Designing a nanobody against thioredoxin

The target, thiol reductase thioredoxin or one domain of it: MRRVTIKNFWSYDSDECNIQIPIIKDLEEIFKGRVVFENINAEENKEEVERYGIKEFPTIIVECNGREKERFIGLTQELFLKKAIERALSECQ

The starting nanobody: QVQLQESGGGLVQPGGSLRLSCIASGRTSSITLMGWFRQVPGKERTFVSGIGLRRSKPYYVNSVKGRFTISRDRAKNTVYLQMNSLKPEDTAVYYCAAVDLPEFPLYWGQGTQVTVSS

Co-folded model of the target and the binder:
């Protein structure tokens, strides 16, 4: 049962999104099997971008059972995301 | 596929300088960004500096702004990181990274050690 999801909203026209990708890939390996990662392209998913109110890229959302726990706007270093994921895993039990 | 080869690491005193190089070879035409990450053993790999290859636009983490300069030589498929005013907290293994957008392939170099010690 997957309870924690990381949604990375990204855009083709953002170098910061390109910088964010390696960080997301590291976290995918660290939390493999425990967290679902979704990389959501804004140009191909305009409805989801609107639904989440995404206005800047990258925006990373940490969810527990589909409910937003934390939101990070702009390039976010691995430590901050790792701690947010760990909090979500602990609280989402 | 893409291969990355870093060079230029070493031991320097605080206040010293080093210049890292990263040469990309292979199928490099779709790479959109090259950059540098660093890792201290037991800690997370962190972004240091990157350069968007379309516009040659540089990016830096706040802790290195004004001290580090990233640049590229388009003809040589090479990215450089000039590191000035080095501090002990800059000690880490520095990894070159290349990002290929359409399917998010990520390429890493093997790393080069930078040690800043008095």
């Amino acid at each position: 049962m997957r309870r924690v999801t990381i949604k990375n909203f990204w855009s083709y026209d953002s170098d910061e999104c390109n910088i964010q990708i390696p960080i997301i890939k590291d976290l995918e390996e660290i939390f493999k099997g425990r967290v679902v990662f979704e990389n959501i392209n804004a140009e191909e998913n305009k409805e989801e971008v609107e639904r989440y109110g995404i206005k800047e890229f990258p925006t990373i959302i940490v969810e527990c059972n589909g409910r937003e726990k934390e939101r990070f706007i702009g390039l976010t270093q691995e430590l901050f995301l790792k701690k947010a994921i760990e909090r979500a895993l602990s609280e989402c039990q | 596929q893409v291969q990355l080869q870093e060079s230029g690491g070493g031991l320097v005193q605080p206040g010293g300088s080093l210049r890292l190089s990263c040469i990309a070879s292979g199928r490099t035409s779709s790479i959109t960004l090259m950059g540098w990450f660093r890792q201290v053993p037991g800690k997370e790999r962190t972004f240091v500096s990157g350069i968007g290859l379309r516009r040659s636009k540089p990016y830096y983490v706040n802790s290195v702004k004004g001290r580090f300069t990233i640049s590229r030589d388009r003809a040589k498929n090479t990215v450089y990181l000039q590191m000035n005013s080095l501090k002990p907290e800059d000690t880490a293994v520095y990894y070159c990274a290349a990002v290929d957008l359409p399917e998010f392939p990520l390429y890493w170099g093997q790393g080069t050690q930078v040690t800043v010690s008095s």

The site centers on a helical stretch of the target from D15 to D26, with exposed nonpolar I19, I21, P22 and I23 between its acidic ends. Nearby lie target W10 and N39 on strands, Y12, L75 and Q77 in loops, and E78, L79 and K82 on another helix. The nanobody meets this surface with its CDR loops and framework.

All structures and binding outcomes here are computed, and none has been measured. Numbering is sequential along each chain rather than by an antibody scheme. Residues belong to the binder unless labelled as the target's, and each mutant is made from, and compared with, the best design so far.

1. What does F104L/L106D in CDR3 do to the starting design? Result: Predicted affinity decreases sharply. F104 originally lies against target W10 and I21, and L106 against target P22 and K25. The mutant has no reliable placement to inspect, but shrinking one nonpolar side chain and charging the other plausibly weakens their hold on this greasy patch.

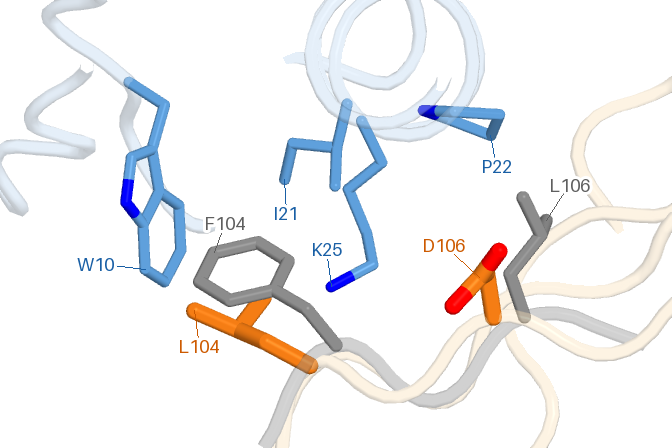
F104L/L106D near target W10, I21, P22 and K25, with old side chains gray, new ones orange and target residues blue. Here and below, any dashes link polar atoms that lie close in one sampled model; a bond that most other predictions lack is treated as absent in the text.

2. How does L101F/F104L, also in CDR3, fare? Result: It scores far below the start. L101 only grazes target W10, Y12, N18 and I21, while F104 rests firmly on target W10 and I21. Leucine and phenylalanine trade places, but the resulting complex is too uncertain to show which substitution hurts.

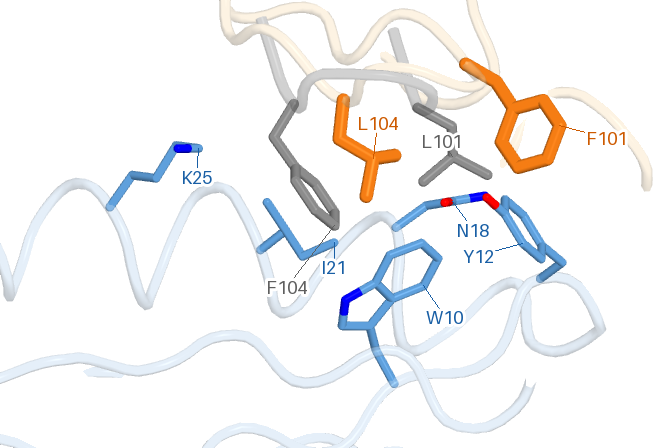
L101F/F104L with target W10, Y12, N18, I21 and K25.

3. What follows from T32N/Y59K, in CDR1 and CDR2? Result: The mutant is predicted to bind much more weakly. T32 normally hydrogen-bonds to target N18, and Y59 to target D15 while covering target E16 and I19. No dependable pose emerges. Lysine complements acids in charge, but may be a poor substitute for a ring that provides both packing and a hydroxyl.

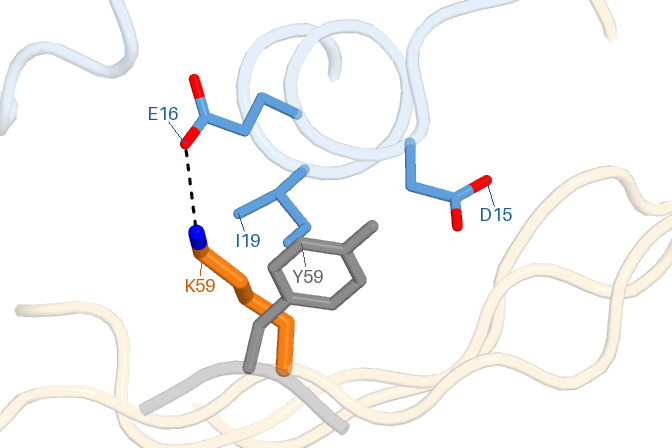
Y59K with target D15, E16 and I19.

4. What happens with L33F/G52A/L106D, one substitution in each CDR? Result: It is far inferior by the score. In the start, L33 sits on target N18 and I19, and G52 skims target D15. The mutant cannot be placed with confidence. As in mutant 1, aspartate beside nonpolar target P22 is a suspect, though it is never tested alone.

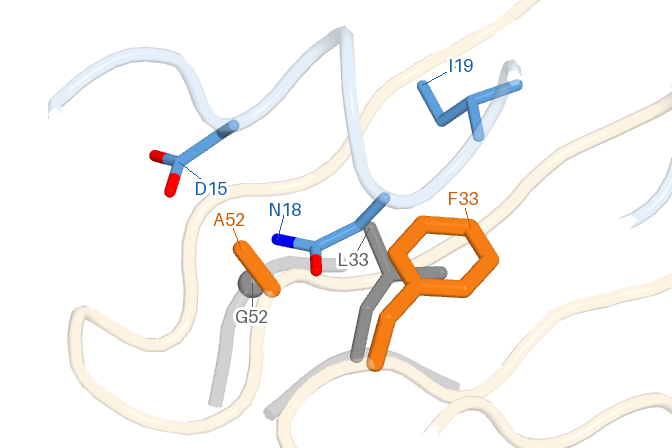
L33F/G52A with target D15, N18 and I19.

5. How does S29F/S30G/F104L compare? Result: Predicted affinity decreases. The two CDR1 positions make no lasting contact before or after. Unlike F104, L104 fails to engage target W10 and I21 and only brushes target K25, losing the backbone hydrogen bond there. That probably matters, although the CDR1 substitutions could act indirectly.

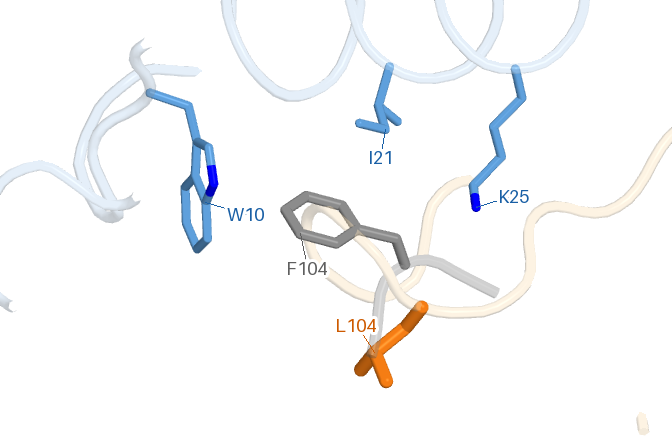
F104L with target W10, I21 and K25.

6. What is the effect of P102R/L106V in CDR3? Result: Predicted affinity increases greatly, and this becomes the best design so far. The shorter V106 rests on target I21 and P22, where leucine meets target P22 and K25. L101 settles against target W10 and I21, and framework E44 reaches target L79, while Y59 leaves target E16. Position 102 has no stable contact as either residue. Removing proline or shortening residue 106 may let the loop seat better.

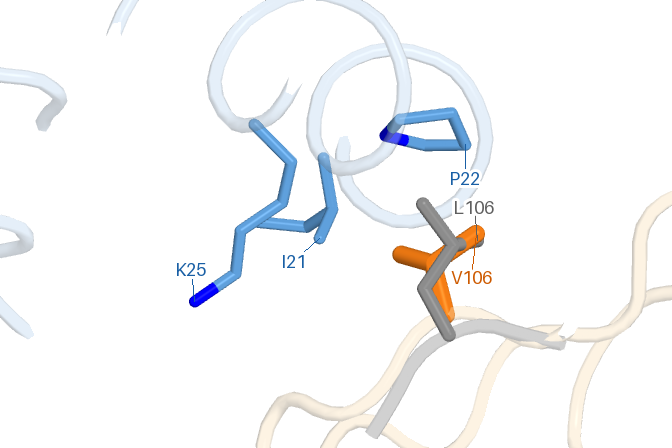
L106V with target I21, P22 and K25.

7. What does L33F/G52I/R55K do in CDR1 and CDR2? Result: It is predicted to bind more tightly and is carried forward. F33 covers target N18 and I19 as leucine does, and I52 adds packing on target D15 and N18 that glycine cannot supply. K55 keeps arginine's salt bridge to target D15, and K57 now joins it. L101 gains target C17 and V106 gains target K25, although V99 leaves target N18 and F104 loses its backbone hydrogen bond. Fuller enclosure of target D15 is a plausible reason.

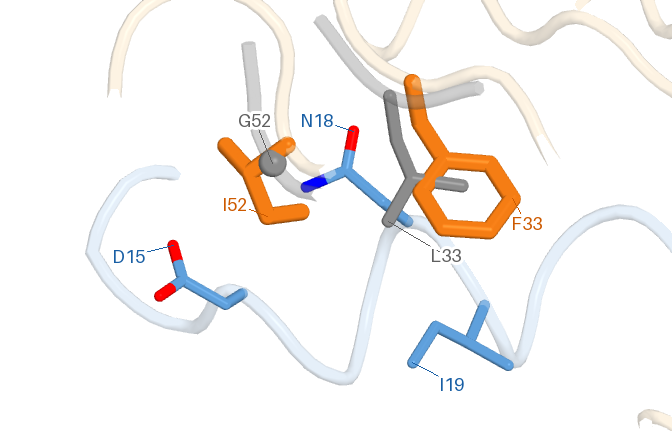
L33F/G52I with target D15, N18 and I19.

8. How does F33Y/L101G perform? Result: It scores far below mutant 7. Y33 retains the contacts with target N18 and I19. Glycine, however, gives up the packing of L101 on target W10, Y12, C17, N18 and I21, and merely grazes target Y12. The K57 salt bridge and the F104 contact with target N39 also go. The missing side chain at 101 is the likelier cause.

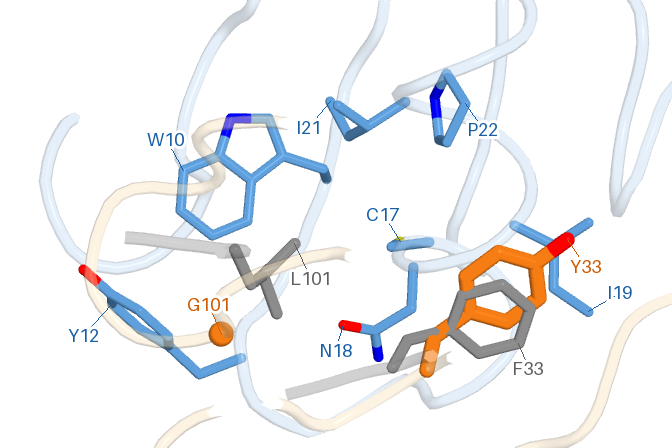
F33Y/L101G with target W10, Y12, C17, N18, I19, I21 and P22.

9. What comes of F33L/F104L? Result: The mutant is predicted to bind more weakly. L33 keeps target N18 but loses target I19, and L104 keeps target W10, I21 and N39 but loses target K25. In the framework, F37 leaves target I23, E44 leaves target L79, and F47 loses its backbone hydrogen bond to target Q77. Removing both rings appears to loosen the wider interface.

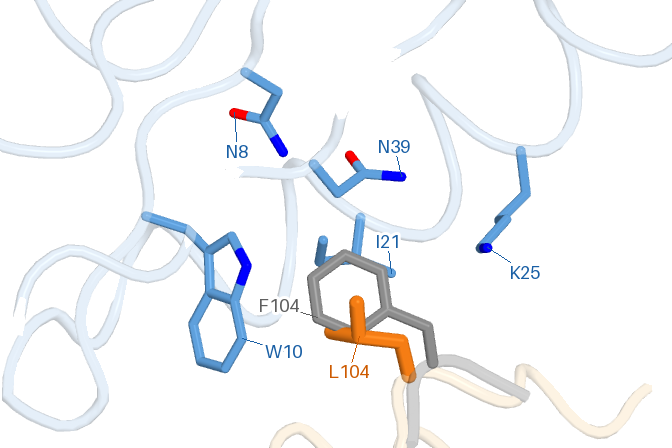
F104L with target N8, W10, I21, K25 and N39.

10. How does D100K/F104L in CDR3 fare? Result: It is superior by the score and replaces mutant 7. L104 again holds target W10, I21 and N39 without target K25, L101 loses target I21, and position 100 makes no persistent contact either way. The contacts do not explain the gain, though a positive charge might suit the target's acidic residues at a distance. Leucine can evidently serve at 104 here, which casts suspicion on F33L in mutant 9.

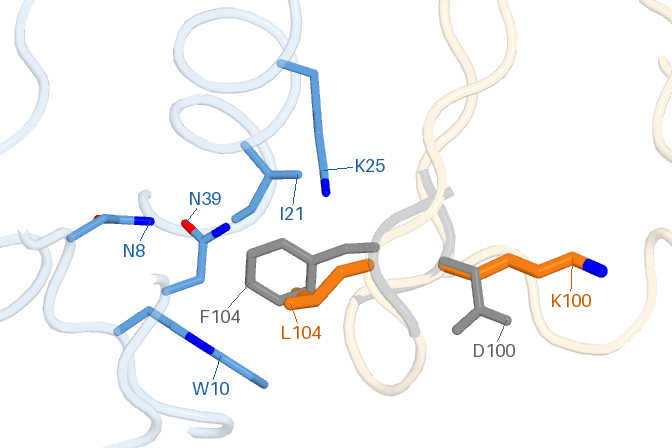
D100K/F104L with target N8, W10, I21, K25 and N39.

11. What does L101Q/V106Q do? Result: Predicted affinity falls steeply. Before the change, L101 lies on target W10, Y12, C17 and N18, and V106 on target I21, P22 and K25. The mutant has no trustworthy pose. Burying an amide without hydrogen-bond partners is costly, and that could apply at either position.

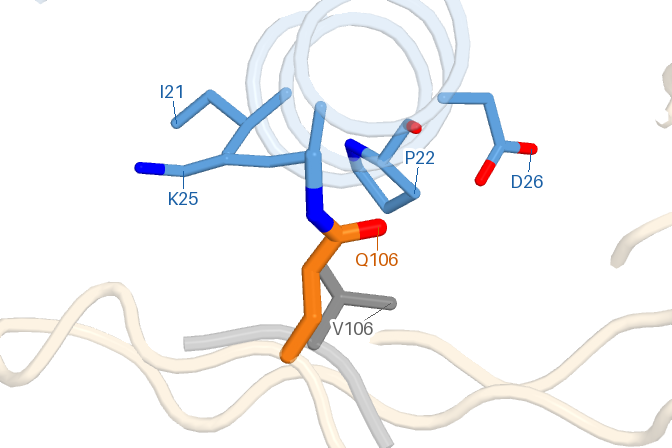
V106Q with target I21, P22, K25 and D26.

12. What happens with Y59F/L104D/V106M? Result: It is predicted to bind much more weakly. The nanobody shifts on the target. F59, lacking a hydroxyl, loses target D15 and lies on target I19 and L75. D104 makes a backbone hydrogen bond to target K25 but abandons target W10, I21 and N39, while M106 trades target I21 for target D26. T32 and F33 both let go of target N18. New contacts elsewhere apparently cannot offset these losses.

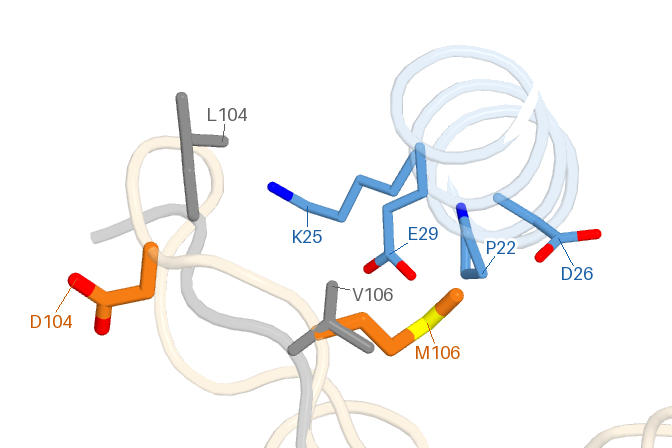
L104D/V106M with target P22, K25, D26 and E29, the old binder laid onto the new pose.

13. How does F33Q/R102Y compare? Result: It scores far below mutant 10. In that design F33 covers target N18 and I19, and R102 has come to rest on target Y12. The mutant's placement is uncertain. Glutamine would offer target I19 less nonpolar surface, but a contribution from Y102 cannot be excluded.

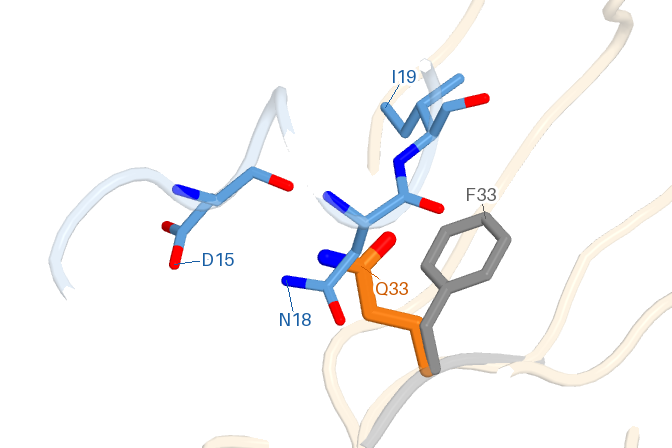
F33Q with target D15, N18 and I19, the variant laid onto the earlier design's pose.

14. What is the effect of S29G/S56G/P105E, spread over the three CDRs? Result: Predicted affinity increases, making this the best design so far. None of these positions holds a contact before or after. Nearby, V99 gains target I21 and L104 forms a backbone hydrogen bond to target K25. Greater backbone freedom may help the loops settle, but the explanation is indirect and singles out no substitution.

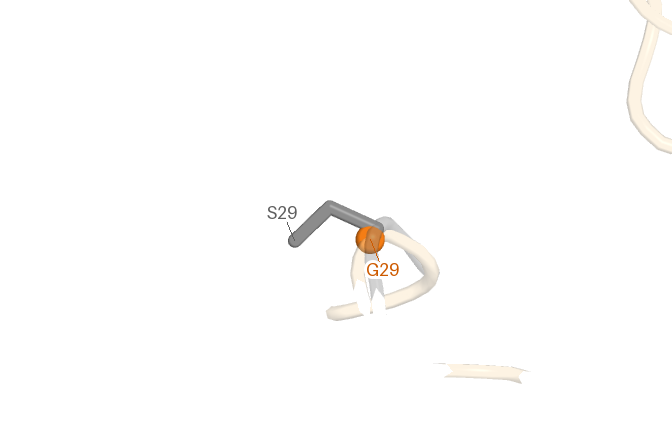
S29G, with no target residue close enough to be drawn.

15. What follows from F33H/V106I? Result: The mutant is far inferior by the score. H33 still meets target N18 and I19, and I106 still meets target I21, P22 and K25. The losses lie in the framework, where E44 leaves target E78 and L79, and F47 loses its hydrogen bond to target Q77. A more polar ring or a bulkier residue at 106 may disturb the overall seating.

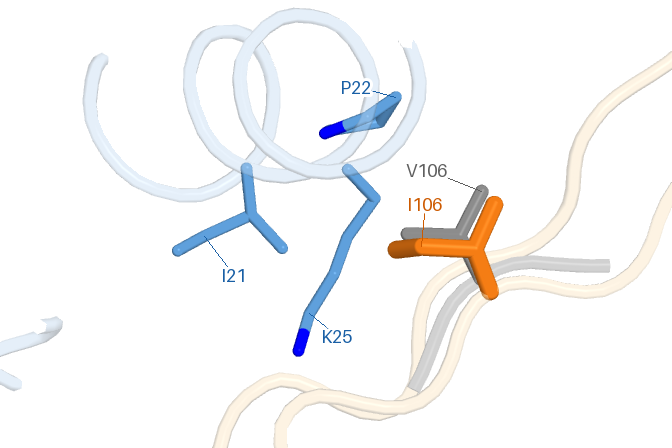
V106I with target I21, P22 and K25.

16. How does F33Y/R102M perform? Result: Predicted affinity is essentially unchanged, so mutant 14 stays. Y33 preserves the packing on target N18 and I19, M102 takes over target Y12, and F47 gains target L75. Position 102 seems not to need a charge. The tolerance of tyrosine here also points to L101G as the main liability in mutant 8.

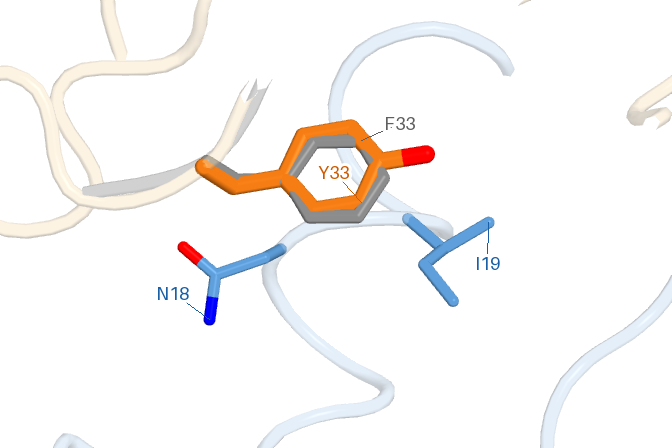
F33Y with target N18 and I19.

17. What does I52N/L104F do? Result: It scores below mutant 14. N52 hydrogen-bonds to target D15 but loses target N18, and the K57 salt bridge to target D15 disappears. F104 keeps leucine's contacts and adds packing on target K25. V99 moves from target I21 to target N18, V106 leaves target K25, and L101 gains target Y12. The new hydrogen bond may be a poor exchange for packing and a salt bridge, or the ring may displace its neighbors.

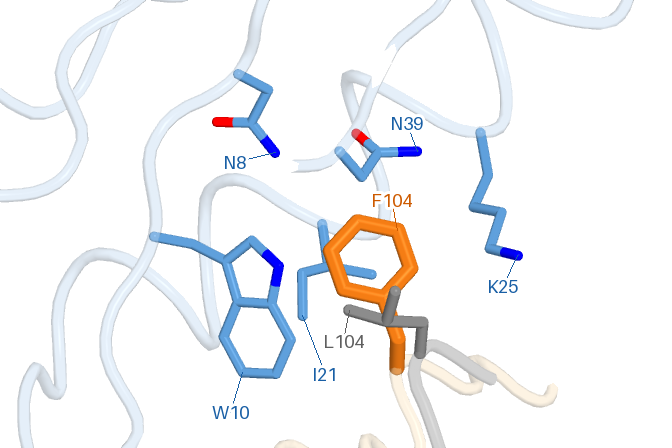
L104F with target N8, W10, I21, K25 and N39.

18. What comes of L101Q/V106A? Result: It scores about level with mutant 14, which is retained. Q101 keeps target W10 and N18, exchanges target C17 for target I21, and hydrogen-bonds to the backbone of target S11 and S14. A106 loses target I21 but holds target P22 and K25. Glutamine can thus find polar partners at 101, suggesting that V106Q is the greater problem in mutant 11.

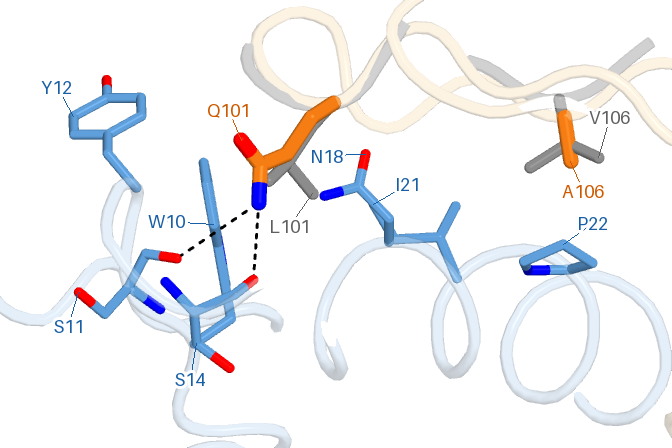
L101Q/V106A with target W10, S11, Y12, S14, N18, I21 and P22.

The best design overall is mutant 14, which has a confidently modelled interface and is predicted to bind far more tightly than the start. It carries S29G/L33F/G52I/R55K/S56G/D100K/P102R/F104L/P105E/L106V.

Its sequence: QVQLQESGGGLVQPGGSLRLSCIASGRTGSITFMGWFRQVPGKERTFVSGIILRKGKPYYVNSVKGRFTISRDRAKNTVYLQMNSLKPEDTAVYYCAAVKLRELEVYWGQGTQVTVSS

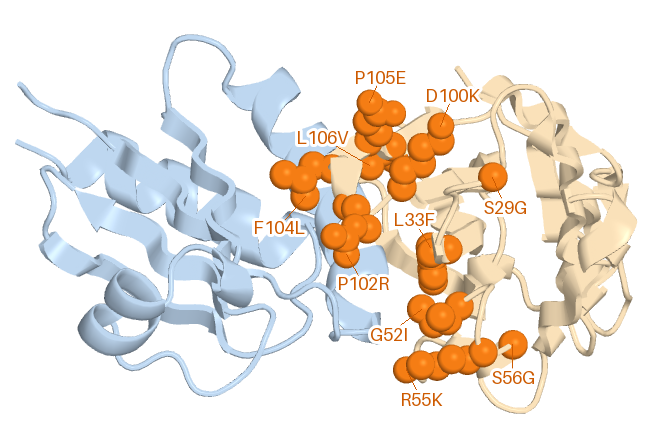
The final complex, target pale blue and binder pale orange, with side chains that differ from the start as orange spheres.

The predictions favor nonpolar cover along the target helix, with polar partners at its ends. Since substitutions always come in groups, individual preferences are inferences. Position 33 does best with phenylalanine or tyrosine over target N18 and I19, beside the hydrogen bond from T32. Around target D15, the favored arrangement is a nonpolar I52, salt bridges from K55 and K57, and the hydroxyl of Y59.

In CDR3, the predictions favor leucine or a hydrogen-bonding glutamine at 101 against target W10, a nonpolar residue at 104 (leucine in the best design), and a small valine or alanine at 106 over target P22. Arginine or methionine at 102 can rest on target Y12. The unaltered framework completes the interface: F37, F47 and W108 cover target I19, P22 and I23, while E44 and R45 pair with target K82 and D26.

The combinations to avoid, by these predictions, include glycine at 101, aspartate at 104, charged or larger residues at 106, glutamine or histidine at 33, and loss of the tyrosine at 59.